The target is an OmpH family outer membrane protein from Pseudomonadota.

Target sequence: MKVKNILSSIAVVATLVGGGMSLSMADVYAAEAALPAPVIGVVDIQKILADLPVTKEIQKQLEDLRKSFATEVGKYEAELRKADKSLAEAQKKLSETEFAKKRTAFENRIGEVQKIVETRKAQLDKALSGAMEKVNAKVMEAISEVAKSKGLNLVLFPMSVAYSAETLDISKEVSEIVKKTLTNVKIDMSEK

Starting minibinder: DDDDDFDLVRRIRRFLRSKLDAFRDAYENADDDDKDEIKDIFFILKFQQFFFFSQFFNRRGASRRVRRLFKRVFIDVFDDYLDIIADDDD

Backbone model:
Amino acid sequence: MKVKNILSSIAVVATLVGGGMSLSMADVYAAEAALPAPVIGVVDIQKILADLPVTKEIQKQLEDLRKSFATEVGKYEAELRKADKSLAEAQKKLSETEFAKKRTAFENRIGEVQKIVETRKAQLDKALSGAMEKVNAKVMEAISEVAKSKGLNLVLFPMSVAYSAETLDISKEVSEIVKKTLTNVKIDMSEK
Amino acid sequence: DDDDDFDLVRRIRRFLRSKLDAFRDAYENADDDDKDEIKDIFFILKFQQFFFFSQFFNRRGASRRVRRLFKRVFIDVFDDYLDIIADDDD
Repeated sequence: MKVKNILSSIAVVATLVGGGMSLSMADVYAAEAALPAPVIGVVDIQKILADLPVTKEIQKQLEDLRKSFATEVGKYEAELRKADKSLAEAQKKLSETEFAKKRTAFENRIGEVQKIVETRKAQLDKALSGAMEKVNAKVMEAISEVAKSKGLNLVLFPMSVAYSAETLDISKEVSEIVKKTLTNVKIDMSEK
Repeated sequence: DDDDDFDLVRRIRRFLRSKLDAFRDAYENADDDDKDEIKDIFFILKFQQFFFFSQFFNRRGASRRVRRLFKRVFIDVFDDYLDIIADDDD
């Protein structure tokens, strides 16, 4: 018969009268513990990103920012090279005290330039990170929207499956949503 | 658990560096016409990798410290890619 461990003693008492205790418990377990059947989609992030016009826009902006940064660094390097030559020539003409003063100013300028370059690189890195995070967020939002509208409860990457029918592929539908929601990504070097 | 996740970030760094080396070889040996295609493919691959690894650490409940280190590692490799491209423009 029945019954039952001490944790279910109230439930046992309530159902003993009916004589269908195991049926009642099965009904409760079926209602509470049942997992839904899997409804699976497959999404190819590479295919989505390749289909987005904004991917090329971001690529161009990042390349331009990196080139601008390289040009700025080159200007500072040329300044320091010229100052180094000037210092070498001054050693021939200046008193030891005046030369030491000029050398100290040059060393201070090197330190200033190093700080400027480090700040610019940090700004570039943050702009790059921000662009990637924005794209990532919008793609994930679109995947979630498609999954909700189609009743999917699992979405997989192609590398996780050896085979999937084409009807499971939601990449095109996700791409169409991202095209509408991710526009005019401006990569901004002003930073926080 | 952070120790395990830091080890995963180091393994991901080696993976990303290996892919950058393959890019450099393919890019530097390519004809001018093919260089743009190789560049575009690798750029898309970087965004795919960032999405994948970000979700990987998110779903395993990685700490903010681990996720910050991953982003730093990823950006450093991406900067080197941009340097390779910038050097070729001259």

All structures here are predicted, and binding outcomes are computed from their interfaces rather than measured.

## Trial 1

The binder's Leu82 rests against target Arg66, Ala86 grazes it, and Asp89 forms a salt bridge with target Lys67. Does L82T+A86W+D89Q make the binder less effective?

Yes, predicted binding weakens, so the starting design remains the parent, the best design so far. The pose shifts, Trp86 meets target Glu63, and Gln89 has no lasting partner. The lost charge pair or added bulk may be responsible.

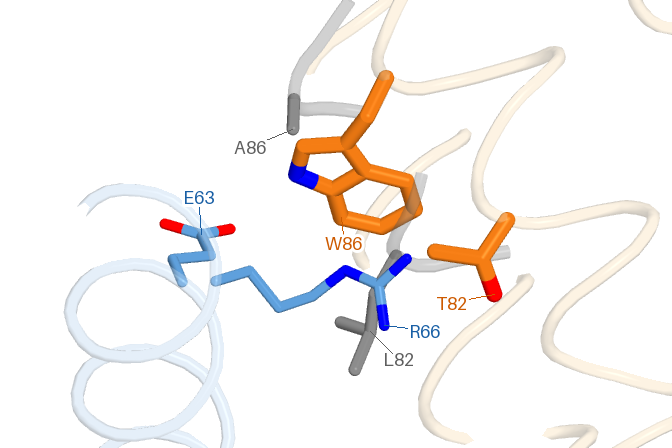
L82T+A86W beside target Glu63 and Arg66, with old side chains gray, new ones orange and target residues blue. In every panel, a dashed line is a polar contact in that particular model; the text follows the consensus of the predictions, so the two can differ.

## Trial 2

Binder Phe43 covers target Thr55, Ile58, Gln59 and Leu62, while Phe50 and Phe78 share target Met132. If the parent acquires F43S+F50T+F78L, which way does binding move?

Sharply downward, the prediction says, and the parent stays. No reliable pose emerges, perhaps because removing these rings together strips away too much hydrophobic surface.

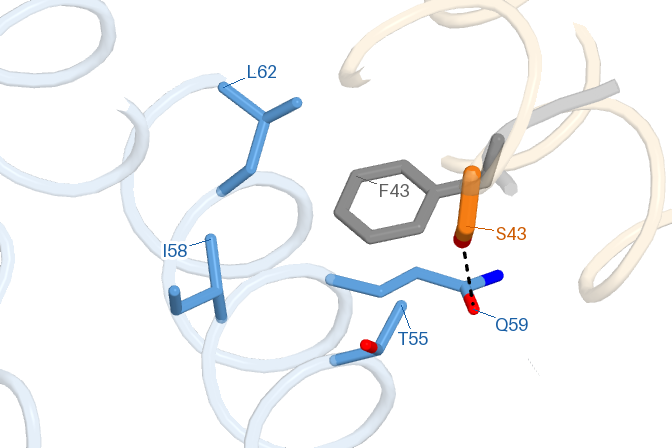
F43S beside target Thr55, Ile58, Gln59 and Leu62.

## Trial 3

Binder Phe51 sits among target Ile45, Asn136, Val139, Met140 and Phe157; Leu82 and Asp89 meet target Arg66 and Lys67. What's the verdict on F51E+L82M+D89T?

Unfavorable: weaker predicted binding, so the mutations are dropped. Met82 gains contacts, but Thr89 loses the salt bridge and Glu51 keeps only target Asn136 and Met140. A carboxylate probably suits this largely oily patch poorly.

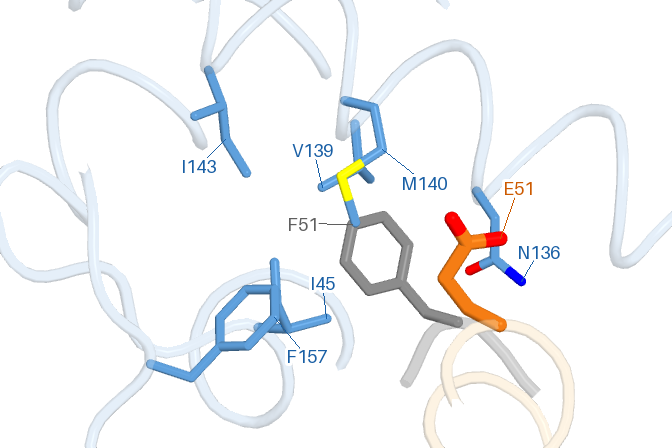
F51E among target Ile45, Asn136, Val139, Met140 and Phe157.

## Trial 4

Binder Asp79 pairs with target Lys121 but lies near the target's like-charged Asp125. Does D79E weaken binding?

No; it is predicted to be about equally effective, and the parent stays. The longer acid keeps both the attraction and the repulsion, which likely explains the tie.

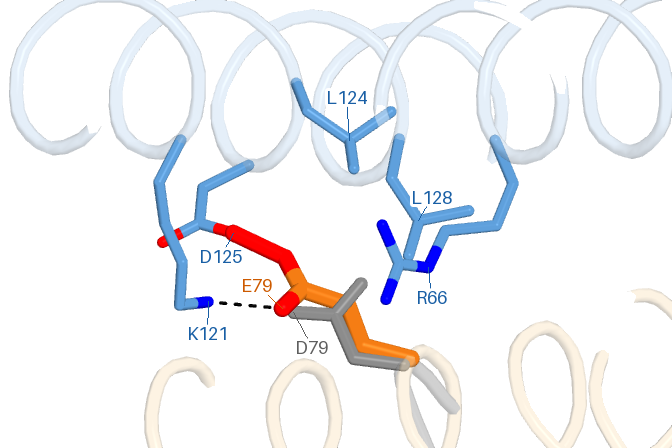
D79E near target Lys121 and Asp125.

## Trial 5

Binder Asp40 bonds with target Lys56 and Gln59, Phe50 lies against target Met132 and Glu133, and Ile85 brushes target Glu63. Where would D40N+F50W+I85V take binding?

Probably nowhere: the prediction stays flat, and the parent stands. Asn40 gives up those bonds, while Trp50 contacts target Met132 and Asn136 and Val85 settles against target Glu63. Gains and losses may cancel.

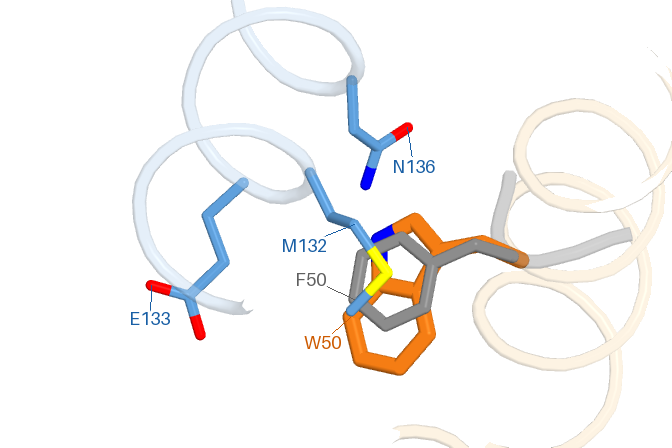
F50W beside target Met132, Glu133 and Asn136.

## Trial 6

Binder Gln48 leans on target Ile45 and Gln46. What's the verdict on Q48S?

Favorable: stronger predicted binding, making this the new parent. Ser48 keeps target Gln46, and binder Asp79 gains a salt bridge to target Arg66. A smaller side chain may let the helices seat more comfortably.

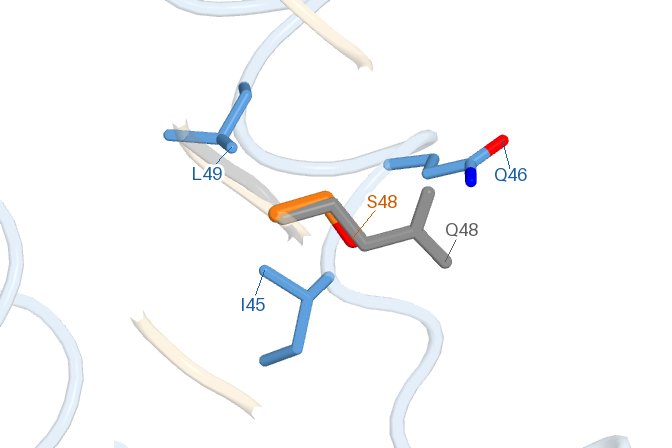
Q48S near target Ile45 and Gln46, with the old binder overlaid on the new pose.

## Trial 7

Binder Ile38 has no regular target contact, Phe51 fills the oily patch, and Phe52 touches target Phe157. Does I38V+F51N+F52V make the binder less effective?

No; computed binding is about equal, and the parent is retained. Asn51 keeps only target Ile45 and Asn136, but binder Arg72 and Tyr81 gain bonds to target Asp125 and Gln59, possibly compensating. The patch may tolerate a neutral amide better than a charge.

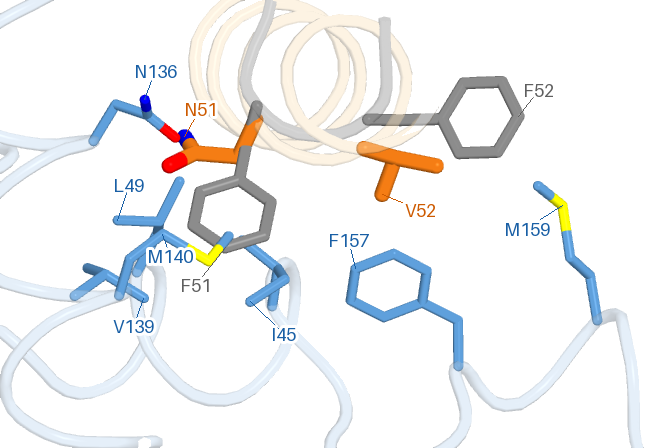
F51N+F52V near target Ile45, Asn136, Met140 and Phe157.

## Trial 8

Binder Asp34 lacks a steady partner, Asp40 bonds with target Lys56 and Gln59, and Phe47 spans target Ile58, Met132 and Val135. Given D34W+D40E+F47L, which way would binding go?

Far downward, by prediction, so the parent stays. Leu47 keeps target Met132 but otherwise moves to target Leu49 and Thr55. The pose shifts, breaking salt bridges to target Glu63 and Glu133. The ring may hold the binder in register, though its effect is not isolated.

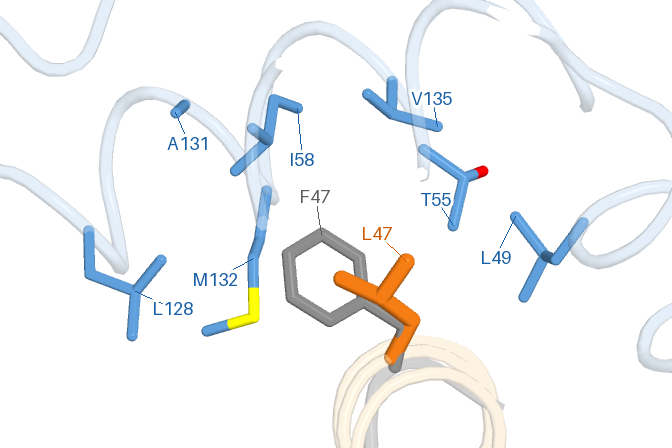
F47L among target Leu49, Thr55, Ile58, Met132 and Val135.

## Trial 9

Binder Ile44 contacts target Gln46 and Ala50, Ser54 skims target Asn136, and Lys19 has no consistent contact. How does K19Y+I44W+S54N fare?

Unfavorably: predicted binding is much weaker, and the mutations are discarded. Trp44 keeps the same neighbors, but binder Ser48 leaves target Gln46 and Asp40 loses its hydrogen bond to target Gln59. Crowding is plausible, although these contacts hardly explain so large a drop.

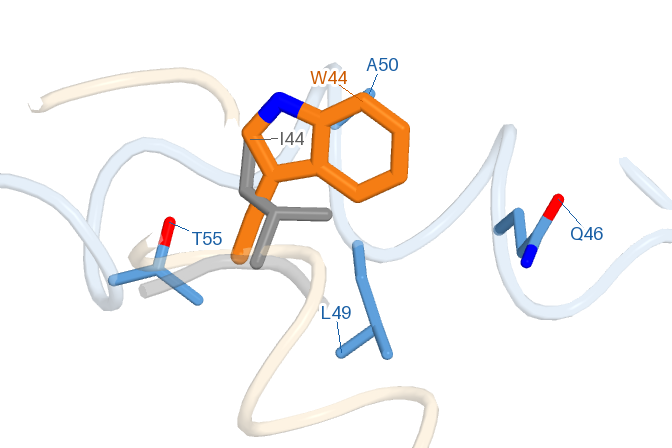
I44W beside target Gln46 and Ala50.

## Trial 10

Binder Phe52 touches target Phe157, Ile75 lies along target Asp125, Leu128, Ser129 and Met132, and Asp79 pairs with target Arg66 and Lys121. Does F52I+I75V+D79E impair binding?

No, predicted binding improves, and this becomes the parent. Ile52 and Val75 keep their partners, while Glu79 loses both salt bridges. Binder Phe51 reaches target Ile143, and Tyr81 hydrogen-bonds to target Gln59. Trimmer hydrophobic residues may permit a closer fit, but no single mutation can be credited.

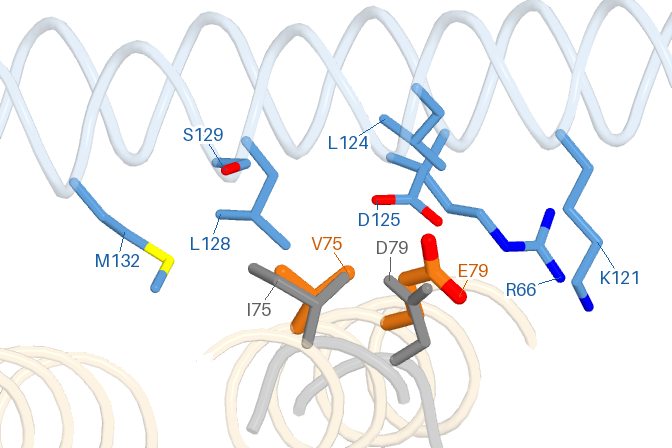
I75V+D79E near target Arg66, Lys121, Asp125, Leu128 and Met132.

## Trial 11

Binder Phe43 covers target Thr55, Gln59 and Leu62, Phe50 meets target Met132 and Asn136, and Gln55 grazes target Met140. Suppose the parent takes F43L+F50Y+Q55N: where does binding head?

Downward, as modelled, leaving the parent in place. Tyr50 adds a hydrogen bond to target Glu133 and Asn55 contacts target Met140, but Leu43 no longer reaches target Leu62. That lost packing may outweigh the gains.

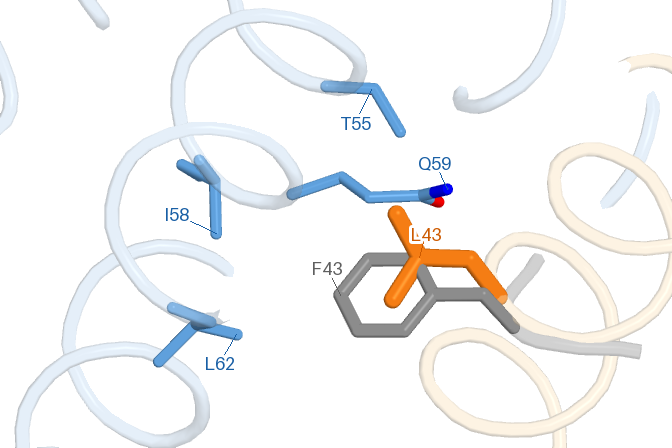
F43L beside target Thr55, Gln59 and Leu62.

## Trial 12

Binder Asp40 still bonds with target Lys56 and Gln59, Phe78 presses on target Leu128 and Met132, and Phe70 has no stable target contact. What's the verdict on D40V+F70L+F78L?

Favorable: stronger computed binding, and a new parent. Val40 rests against target Lys56, and Leu78 keeps its partners. Binder Phe43 gains target Ile58, while Ile44 gains target Leu49 and Thr55, so better packing seems to repay the lost bonds. In hindsight, F78L alone probably does not explain trial 2.

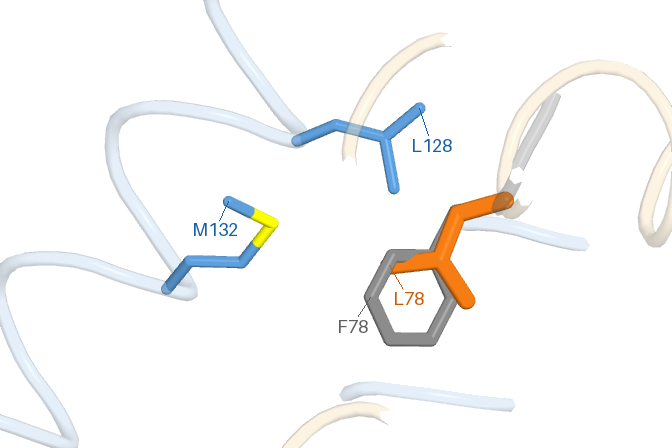
F78L beside target Leu128 and Met132.

## Trial 13

Binder Glu79 touches target Leu128 and sits near another acid, target Asp125. Does E79R make the binder less effective?

No; predicted binding is about the same, so the parent stays. Arg79 turns the repulsion into a salt bridge without evident benefit, perhaps because water screens charges here.

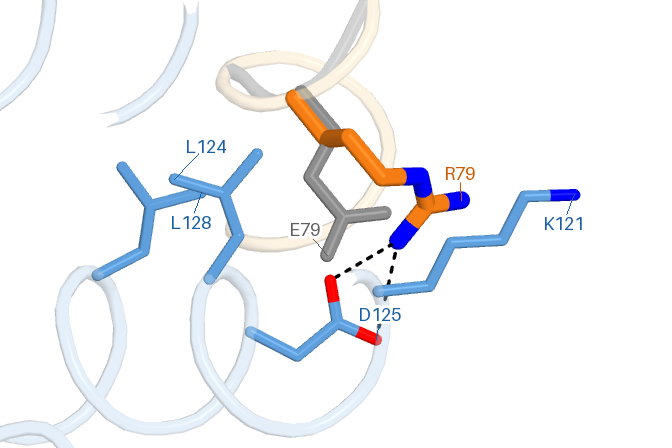
E79R near target Asp125 and Leu128.

## Trial 14

Binder Asp83 forms a salt bridge with target Arg66. Which way would D83S move binding?

Hardly at all, by prediction, and the parent is kept. Ser83 hydrogen-bonds to the same arginine, apparently an adequate substitute.

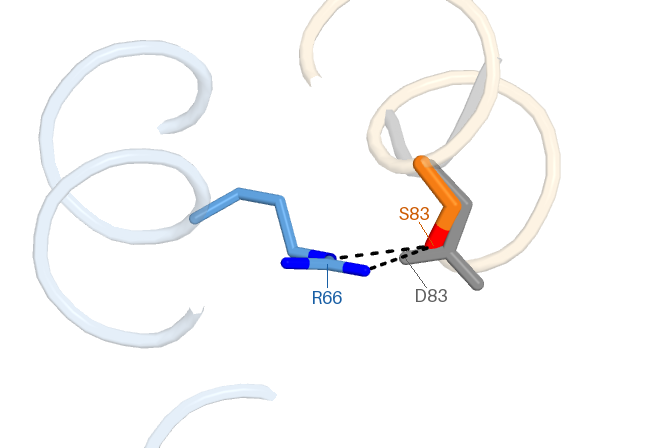
D83S beside target Arg66.

## Trial 15

Binder Leu45 only just reaches target Gln46. What's the call on L45N?

Indifferent: no real predicted change, so it is not carried forward. Asn45 hydrogen-bonds to that glutamine, which may merely replace a bond to water.

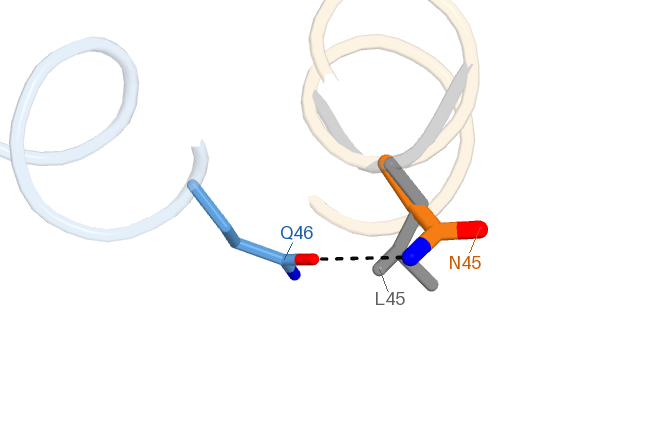
L45N beside target Gln46.

## Trial 16

Binder Lys39 pairs with target Glu63, Leu78 contacts target Leu128 and Met132, and Leu82 nestles among target Leu62, Glu63, Arg66 and Leu128. Does K39H+L78Q+L82W weaken the binder?

Yes, it is predicted to be far less effective, and the parent stands. His39 loses the salt bridge, Gln78 loses target Met132, and the pose shifts, though Trp82 hydrogen-bonds to target Glu63. Polarity on a hydrophobic surface and extra bulk nearby probably disturb the fit together.

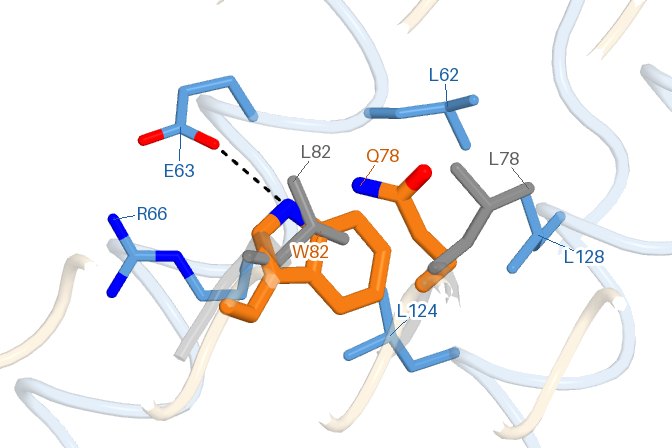
L78Q+L82W near target Leu62, Glu63, Arg66 and Leu128, with the old binder overlaid on the new pose.

## What the target wants

The best design comes from trial 12. It carries D40V+Q48S+F52I+F70L+I75V+F78L+D79E and is predicted to bind far better than the start.

Final sequence: DDDDDFDLVRRIRRFLRSKLDAFRDAYENADDDDKDEIKVIFFILKFSQFFIFSQFFNRRGASRRVRRLLKRVFVDVLEDYLDIIADDDD

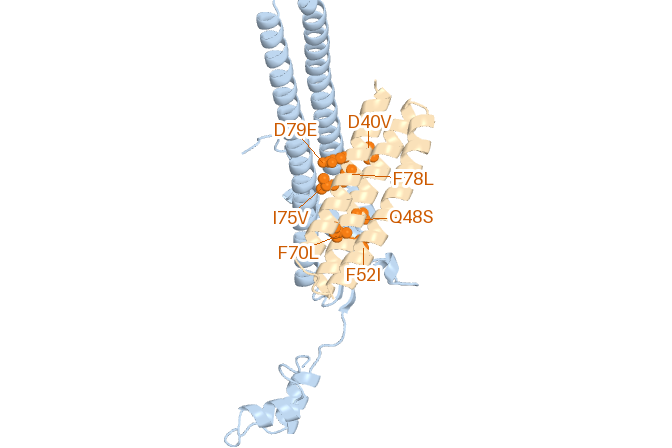
The final complex, with the target pale blue, the binder pale orange and mutated side chains as orange spheres.

The predictions favor a hydrophobic face on the binder's second and third helices. Phe43 lies against target Ile58 and Leu62, Phe47 and Phe50 around target Met132, and Phe51 in the patch containing target Val139 and Phe157. The rings at 43 and 47 look most worth keeping, though they are only ever replaced alongside other mutations.

Around them, the predictions favor modest side chains: serine at binder position 48, the only improvement shown in isolation, and aliphatic residues at 40, 44, 52, 75, 78 and 82. Salt bridges from binder Lys39, Lys71 and Asp89 to target Glu63, Glu133 and Lys67 accompany the best fit, whereas new polar bonds at binder positions 45 and 79 bring no clear gain.

Designs predicted to bind less well carry tryptophan at binder position 44, 82 or 86, an acid at 51, or a polar residue at 78. Each comes with other mutations, so these are choices to avoid provisionally.